The surface this nanobody covers on its target, a DUF3168 domain-containing protein from Pseudomonadota, is a set of strands bearing hydrophobic and charged side chains, bordered by a proline-rich loop and loops with acidic residues. All structures and binding outcomes here are computed predictions, not laboratory measurements.

Target sequence: MSYAAAAALQMAVFRRLSTAPALAGVAVHDALPPSPPGLFVLIGPEEVRDASDQSGEGADHRLVISVISDAEGFLAAKTVSVAISDLLAGPMPTLSRGRLVRLSFDRAVARRIGEGAVRRIDLTFRARIEL

Starting nanobody: QVQLVESGGGLVQAGGSLRLSCAASGFTLSTSYMAWYRQAPGKEREWVAAISWSGGSKRYADSVKGRFTISRDNAKNTVYLQMNSLKPEDTAVYYCNVFTLGYDPLDDKYWGQGTQVTVSA

Computed backbone of the complex, before any changes:
């Protein structure tokens, strides 16, 4: 089942980010909380595509992680984004299901939204998981 | 379902003050950016002020900066616009609008019916 490791990937990413000293004091959420602080990380949508081959079952995952800030300017959000990128470039986490073969940064998109009241950076990561 | 109801408009002399309210129902305001817009007859709707979900960021159009103050009371699900030193050019229908922080944004599809502000010379 190509989707079988989706929860395992999300949990591993959540744990890595929420326990990292580099992100101390920055809230990390996997769903929008009722009263978010002025700077936070939201682990967002995931797209999974079957990528099974002759060797066995596998999937390609695309995961979006967003940094959302109401500070003036992008520095606060960019600082957090760099920390996320560095943390996910480190050693591959062990998954509860499947084997993470590759986890790499794909792109970042920075936007001013809310008539300039909100800064948002969407980081896209790609993962290959073999089952 | 989201509903936005503006109130507090009226007729006022130039130099006077009004306080507009935008009462929201059907969603949690503390996860939403809120903004005020206005539209004078024959003109396009223009942005006036905005406030972030936490209240930590407030923005104003240059034409109202220093005269208008946006605030929010998340316990009452209400956003306010305090308008001081009003000028005839502030005459318009004032609307509030809501946007969310999630991945399914409520762009401009939630508008109230507006409240009329008329500033006489």
């Amino acid at each position: 089942m190509s989707y079988a490791a989706a929860a395992a990937l999300q949990m591993a990413v959540f744990r890595r980010l929420s326990t990292a000293p580099a992100l101390a004091g920055v809230a990390v959420h996997d769903a929008l909380p009722p009263s978010p602080p002025g700077l936070f990380v939201l682990i967002g949508p995931e797209e999974v595509r079957d990528a099974s081959d002759q060797s066995g079952e596998g999937a390609d995952h695309r995961l979006v992680i967003s940094v959302i800030s109401d500070a003036e300017g992008f520095l606060a959000a960019k600082t957090v984004s760099v920390a996320i990128s560095d943390l996910l470039a480190g050693p591959m986490p062990t998954l509860s299901r499947g084997r993470l073969v590759r986890l790499s940064f794909d792109r970042a998109v920075a936007r001013r939204i809310g008539e300039g009241a909100v800064r948002r950076i969407d980081l896209t990561f790609r993962a290959r998981i073999e089952l | 379902q989201v509903q936005l109801v503006e109130s507090g408009g009226g007729l006022v002399q130039a130099g006077g003050s009004l306080r507009l309210s935008c009462a929201a129902s059907g969603f949690t305001l503390s996860t939403s950016y809120m903004a005020w817009y206005r539209q004078a007859p024959g003109k396009e709707r223009e942005w006036v002020a905005a406030i972030s979900w936490s209240g930590g960021s407030k923005r104003y159009a240059d034409s109202v900066k220093g005269r208008f103050t946006i605030s929010r009371d998340n316990a009452k699900n209400t956003v306010y616009l305090q308008m001081n030193s009003l000028k005839p050019e502030d005459t318009a229908v004032y609307y509030c609008n809501v946007f969310t922080l999630g991945y399914d944004p409520l762009d401009d599809k939630y508008w109230g019916q507006g409240t009329q502000v008329t500033v006489s010379a």

Numbering is sequential along each chain, with no antibody scheme. Each design mutates the running best, initially the starting nanobody, and replaces it only by ranking better.

## Design 1

What does T to L at position 28 do, where the CDR1 threonine has no lasting target contact?

Prediction: The design ranks better and becomes the running best. L28 rests against target P34, probably adding hydrophobic contact with the proline ring.

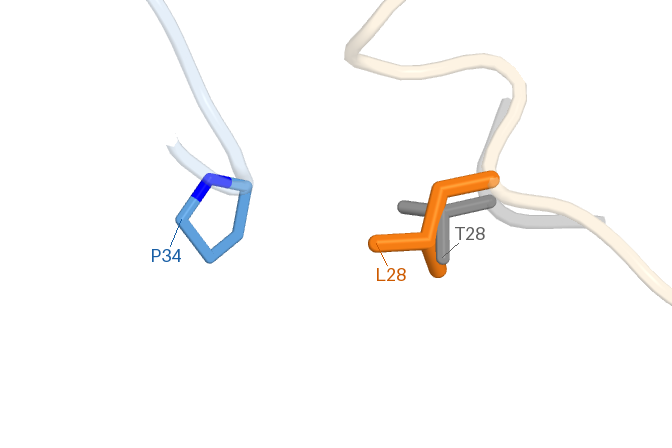
T to L at position 28 beside P34, with the old side chain gray, the new orange and the target blue. Dashes in these pictures mark polar contacts in a single prediction; only those that persist from model to model count as bonds in the text.

## Design 2

In CDR3, L101 touches target L32, F40 and I68, the backbones of L101 and G102 hydrogen-bond to target R120, and Y103 lies along target L42, G44 and P45. What follows from L to D at position 101, G to I at position 102 and Y to D at position 103?

Prediction: Predicted affinity falls sharply, and no reliable pose emerges. Carboxylates may suit this largely nonpolar patch poorly, though no mutation is isolated.

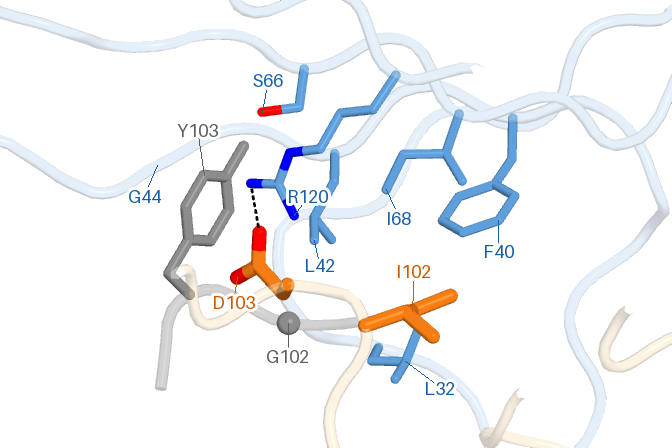
The mutations at positions 102 and 103 near target L42, G44 and R120.

## Design 3

How does G to T at position 102 fare, given the glycine's backbone bond to target R120?

Prediction: It ranks worse. T102 only grazes target L32 and R120, and the bond disappears. Glycine's flexibility may help in this version of the loop.

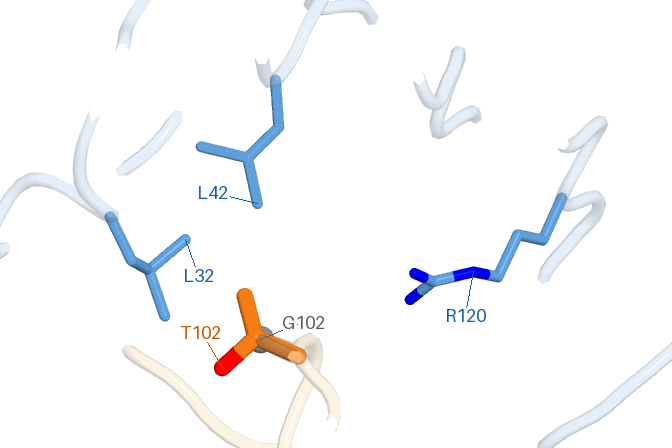
G to T at position 102 near target L32, L42 and R120.

## Design 4

S57 in CDR2 touches target D70 and hydrogen-bonds to the target backbone at A117. What about S to N at position 57?

Prediction: This is predicted to weaken binding. N57 bonds to the target backbone at D70 and G116 instead, possibly a poor exchange for A117.

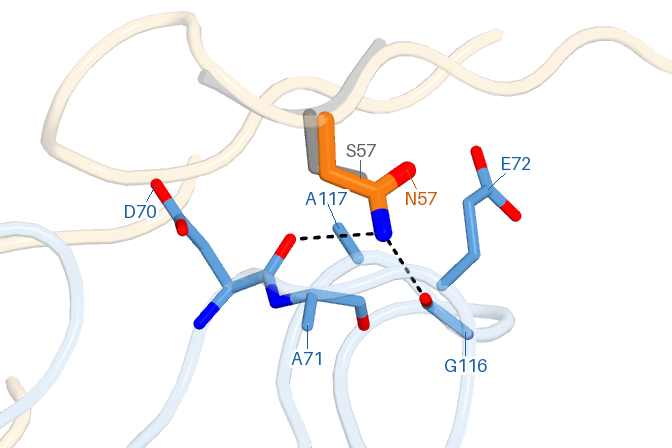
S to N at position 57 near target D70, G116 and A117.

## Design 5

Does M to S at position 34 matter, when this CDR1 methionine makes no consistent target contact?

Prediction: Predicted binding is reduced. S34 also stays off the target, but other contacts shift: binder Y33 leaves target I113 for A117, and binder W53 loses target P37. The effect is probably indirect, through loop positioning.

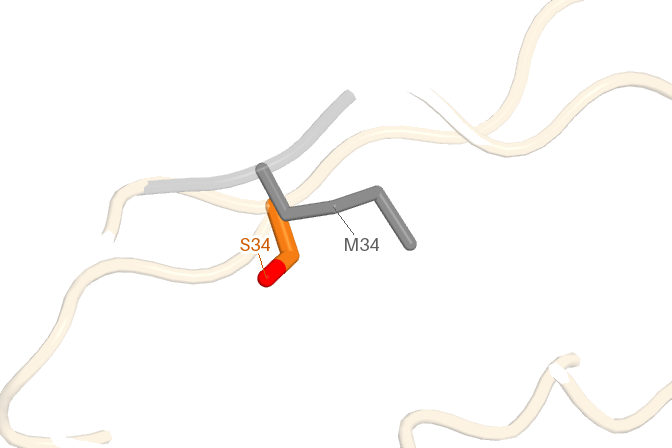
M to S at position 34, with no target residue close enough to draw.

## Design 6

W53 in CDR2 sits among target P36, P37, F40, I68 and V118; S57 meets target D70 and A117; L101 covers target L32, F40 and I68. What comes of W to Y at position 53, S to N at position 57 and L to I at position 101?

Prediction: Predicted binding is essentially unchanged. Y53 bonds to the target backbone at G38, S69 and D70, and N57 at D70 and A117, while I101 loses target F40 and R120. Gains and losses may cancel.

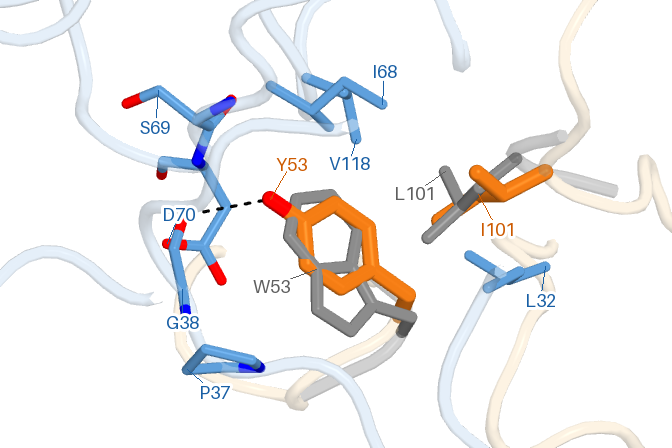
The mutations at positions 53 and 101 near target L32, G38, I68 and D70.

## Design 7

Y103 hydrogen-bonds to target L42 and S66 and lies against G44, P45 and V64. What is the effect of Y to N at position 103?

Prediction: The design is a poorer predicted binder. N103 keeps only target P45, and seems too short to span the strands as the ring does.

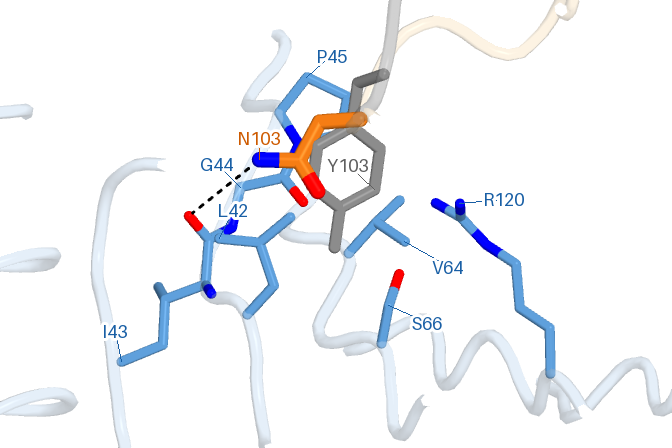
Y to N at position 103 near target L42, P45 and S66.

## Design 8

What happens with S to L at position 30, whose CDR1 serine hydrogen-bonds to the backbone of target P34?

Prediction: It ranks far worse, and its placement is uncertain. Leucine lacks a hydroxyl and may crowd the proline-rich loop.

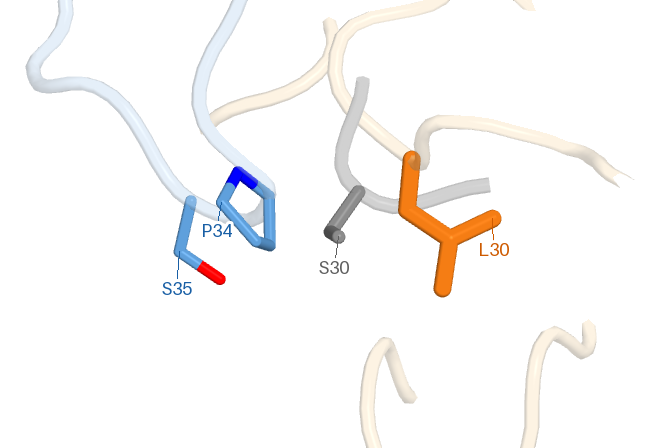
S to L at position 30 beside target P34 and S35.

## Design 9

T31 in CDR1 touches target L32 and P34, and A50 in CDR2 touches target E115. How do T to M at position 31 and A to L at position 50 fare?

Prediction: Predicted binding is greatly reduced, with no dependable pose to inspect. Either larger side chain might overfill its space.

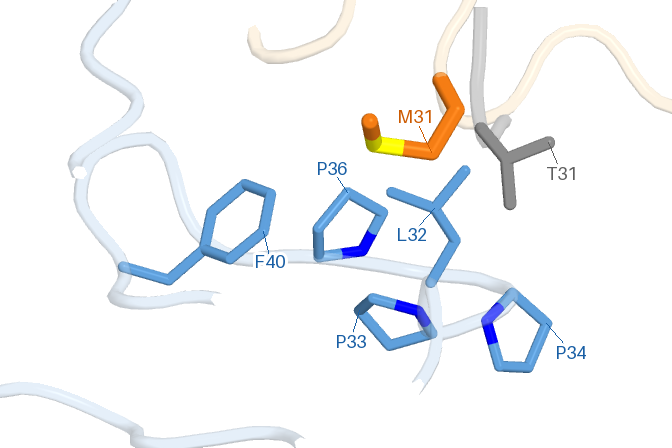
T to M at position 31 near target L32, P34 and P36.

## Design 10

Y33 in CDR1 contacts target I113, G114 and V118, while F99 in CDR3 has no regular target partner. What about Y to I at position 33 with F to L at position 99?

Prediction: Predicted affinity rises, and both mutations join the running best. I33 keeps the tyrosine's contacts, L99 reaches target I113, and binder T31 picks up target P36. Smaller aliphatic side chains may fit better around I113, though neither mutation can be credited separately.

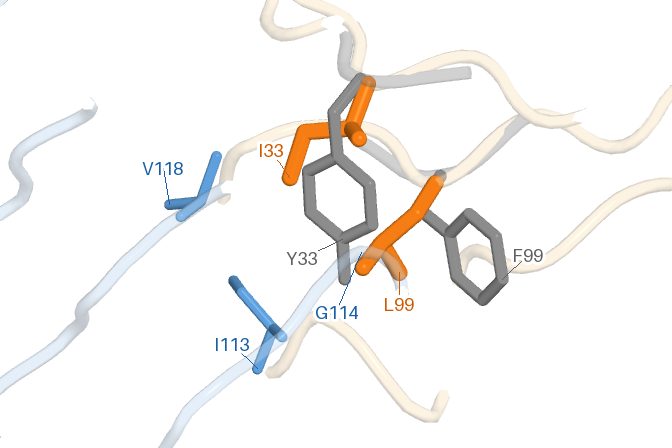
The mutations at positions 33 and 99 near target I113, G114 and V118.

## Design 11

W53 fills its hydrophobic pocket and bonds to the target backbone at P36 and P37. What does W to Y at position 53 do alone?

Prediction: It ranks about the same, so W53 stays. Tyrosine retains target F40, I68 and V118 and moves its backbone bonds to G38 and D70. Either aromatic ring appears adequate.

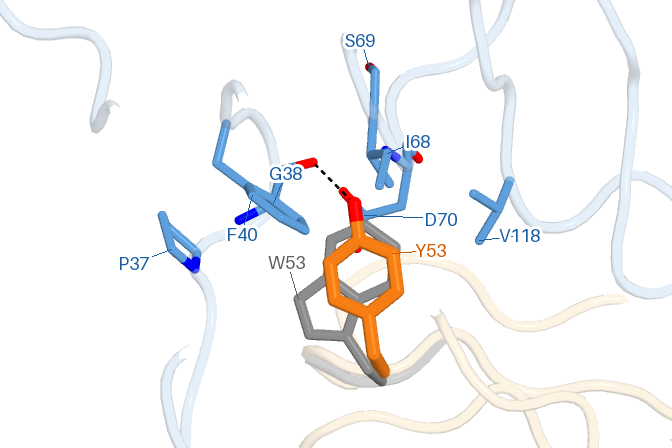
W to Y at position 53 among target G38, F40, I68 and D70.

## Design 12

With W53 in that pocket, S57 against target D70 and A117, and G102 bonded to target R120, what follows from W to Y at position 53, S to N at position 57 and G to T at position 102?

Prediction: Predicted affinity holds roughly steady. Y53 and N57 both bond to target D70's backbone, N57 keeps the A117 bond, and T102 merely brushes target R120. Two mutations unfavorable alone are tolerated here, perhaps because their surroundings differ.

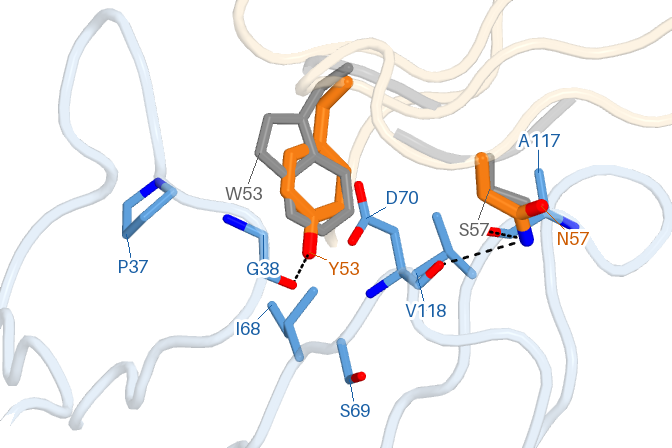
The mutations at positions 53 and 57 near target G38, D70 and A117.

## Design 13

M34 lies off the target, W53 occupies the pocket, and S57 meets target D70 and A117. How do M to S at position 34, W to Y at position 53 and S to N at position 57 combine?

Prediction: They are predicted to strengthen binding, and all three enter the running best. Y53 bonds to the target backbone at G38, S69 and D70, N57 bonds to target D70, A117 and E72, and binder P105 reaches target R111. S34 still has no lasting contact but may let the loops settle differently. None of these helps alone in earlier designs, suggesting that they depend on context.

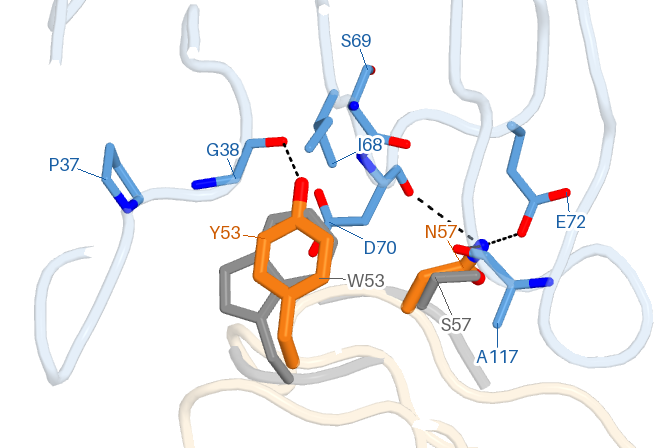
The mutations at positions 53 and 57 near target S69, D70, E72 and A117.

## Design 14

What does L to I at position 101 change, where leucine rests on target L32, F40 and I68?

Prediction: Predicted binding is about the same. I101 only skims that patch, while binder R59 gains a salt bridge with target E72, which may compensate.

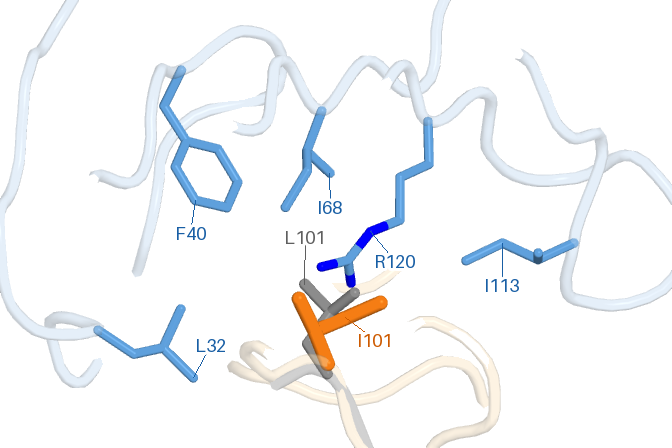
L to I at position 101 near target L32, F40 and I68.

## Design 15

With L101 on that patch and G102 bonded to target R120, what if L to I at position 101 accompanies G to T at position 102?

Prediction: The design ranks roughly level. I101 touches target L32, and T102 preserves the R120 bond. Binder Y103 gains target A31 as binder P105 loses target R111, plausibly an even trade.

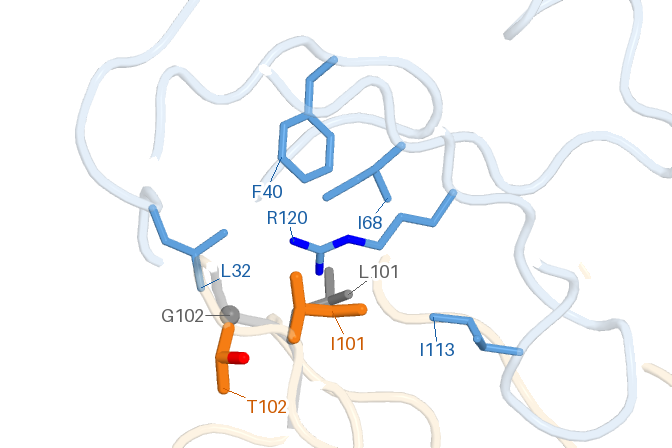
The mutations at positions 101 and 102 near target L32, F40 and R120.

## Design 16

L29 in CDR1 has no stable target contact, and L101 meets target L32, F40 and I68. What about L to I at position 29 with L to I at position 101?

Prediction: Predicted affinity hardly moves. I29 stays off the target, I101 makes only glancing contacts, and binder Y53 adds a bond to target I68's backbone. Retaining hydrophobic character probably makes both swaps tolerable.

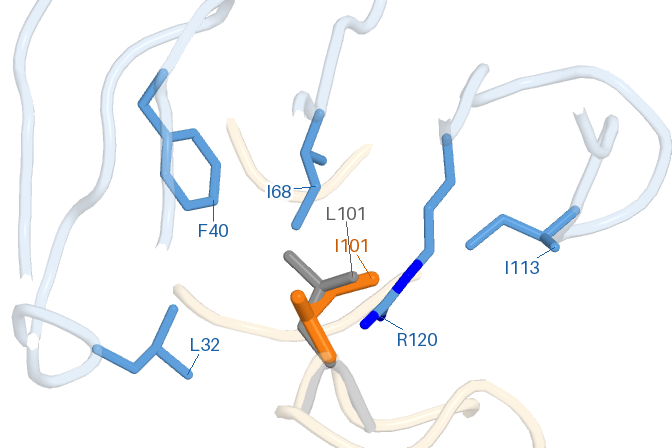
L to I at position 101 near target L32, F40, I68 and I113.

## The overall best and its lessons

Design 13 is the overall best, a far better predicted binder than the start, with a confidently modelled interface. It carries L28, I33, S34, Y53, N57 and L99.

Final sequence: QVQLVESGGGLVQAGGSLRLSCAASGFLLSTSISAWYRQAPGKEREWVAAISYSGGNKRYADSVKGRFTISRDNAKNTVYLQMNSLKPEDTAVYYCNVLTLGYDPLDDKYWGQGTQVTVSA

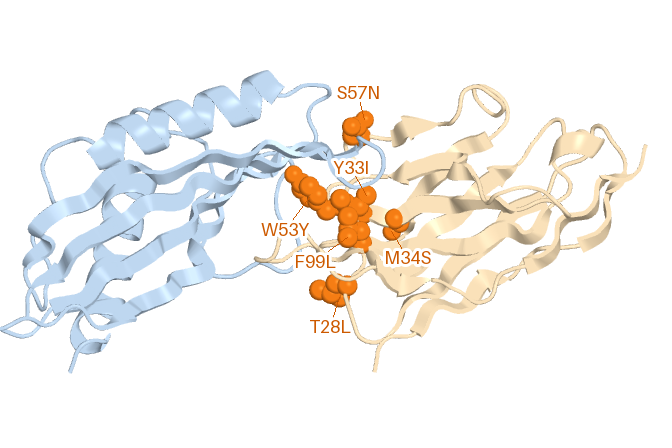
The final complex, target pale blue and binder pale orange, with mutated side chains as orange spheres.

Along the target's proline-rich loop, the predictions favor leucine at binder position 28 and a small hydrogen-bonding serine at 30. Around target I113 they favor the aliphatic pair I33 and L99. Binder position 53 suits an aromatic ring that can also bond to backbone, with polar S52, S54 and N57 engaging target D70, and framework Y37 and W47 meeting target E115. In CDR3, they favor leucine or isoleucine at 101, glycine at 102 by target R120 (threonine is sometimes tolerated), and tyrosine at 103 across the strands.

The predictions argue against leucine at 30, asparagine at 103, enlarging 31 and 50 together, and aspartates flanking an isoleucine at 102. S34 and N57 are each unfavorable alone and appear in an improved design only together, alongside Y53.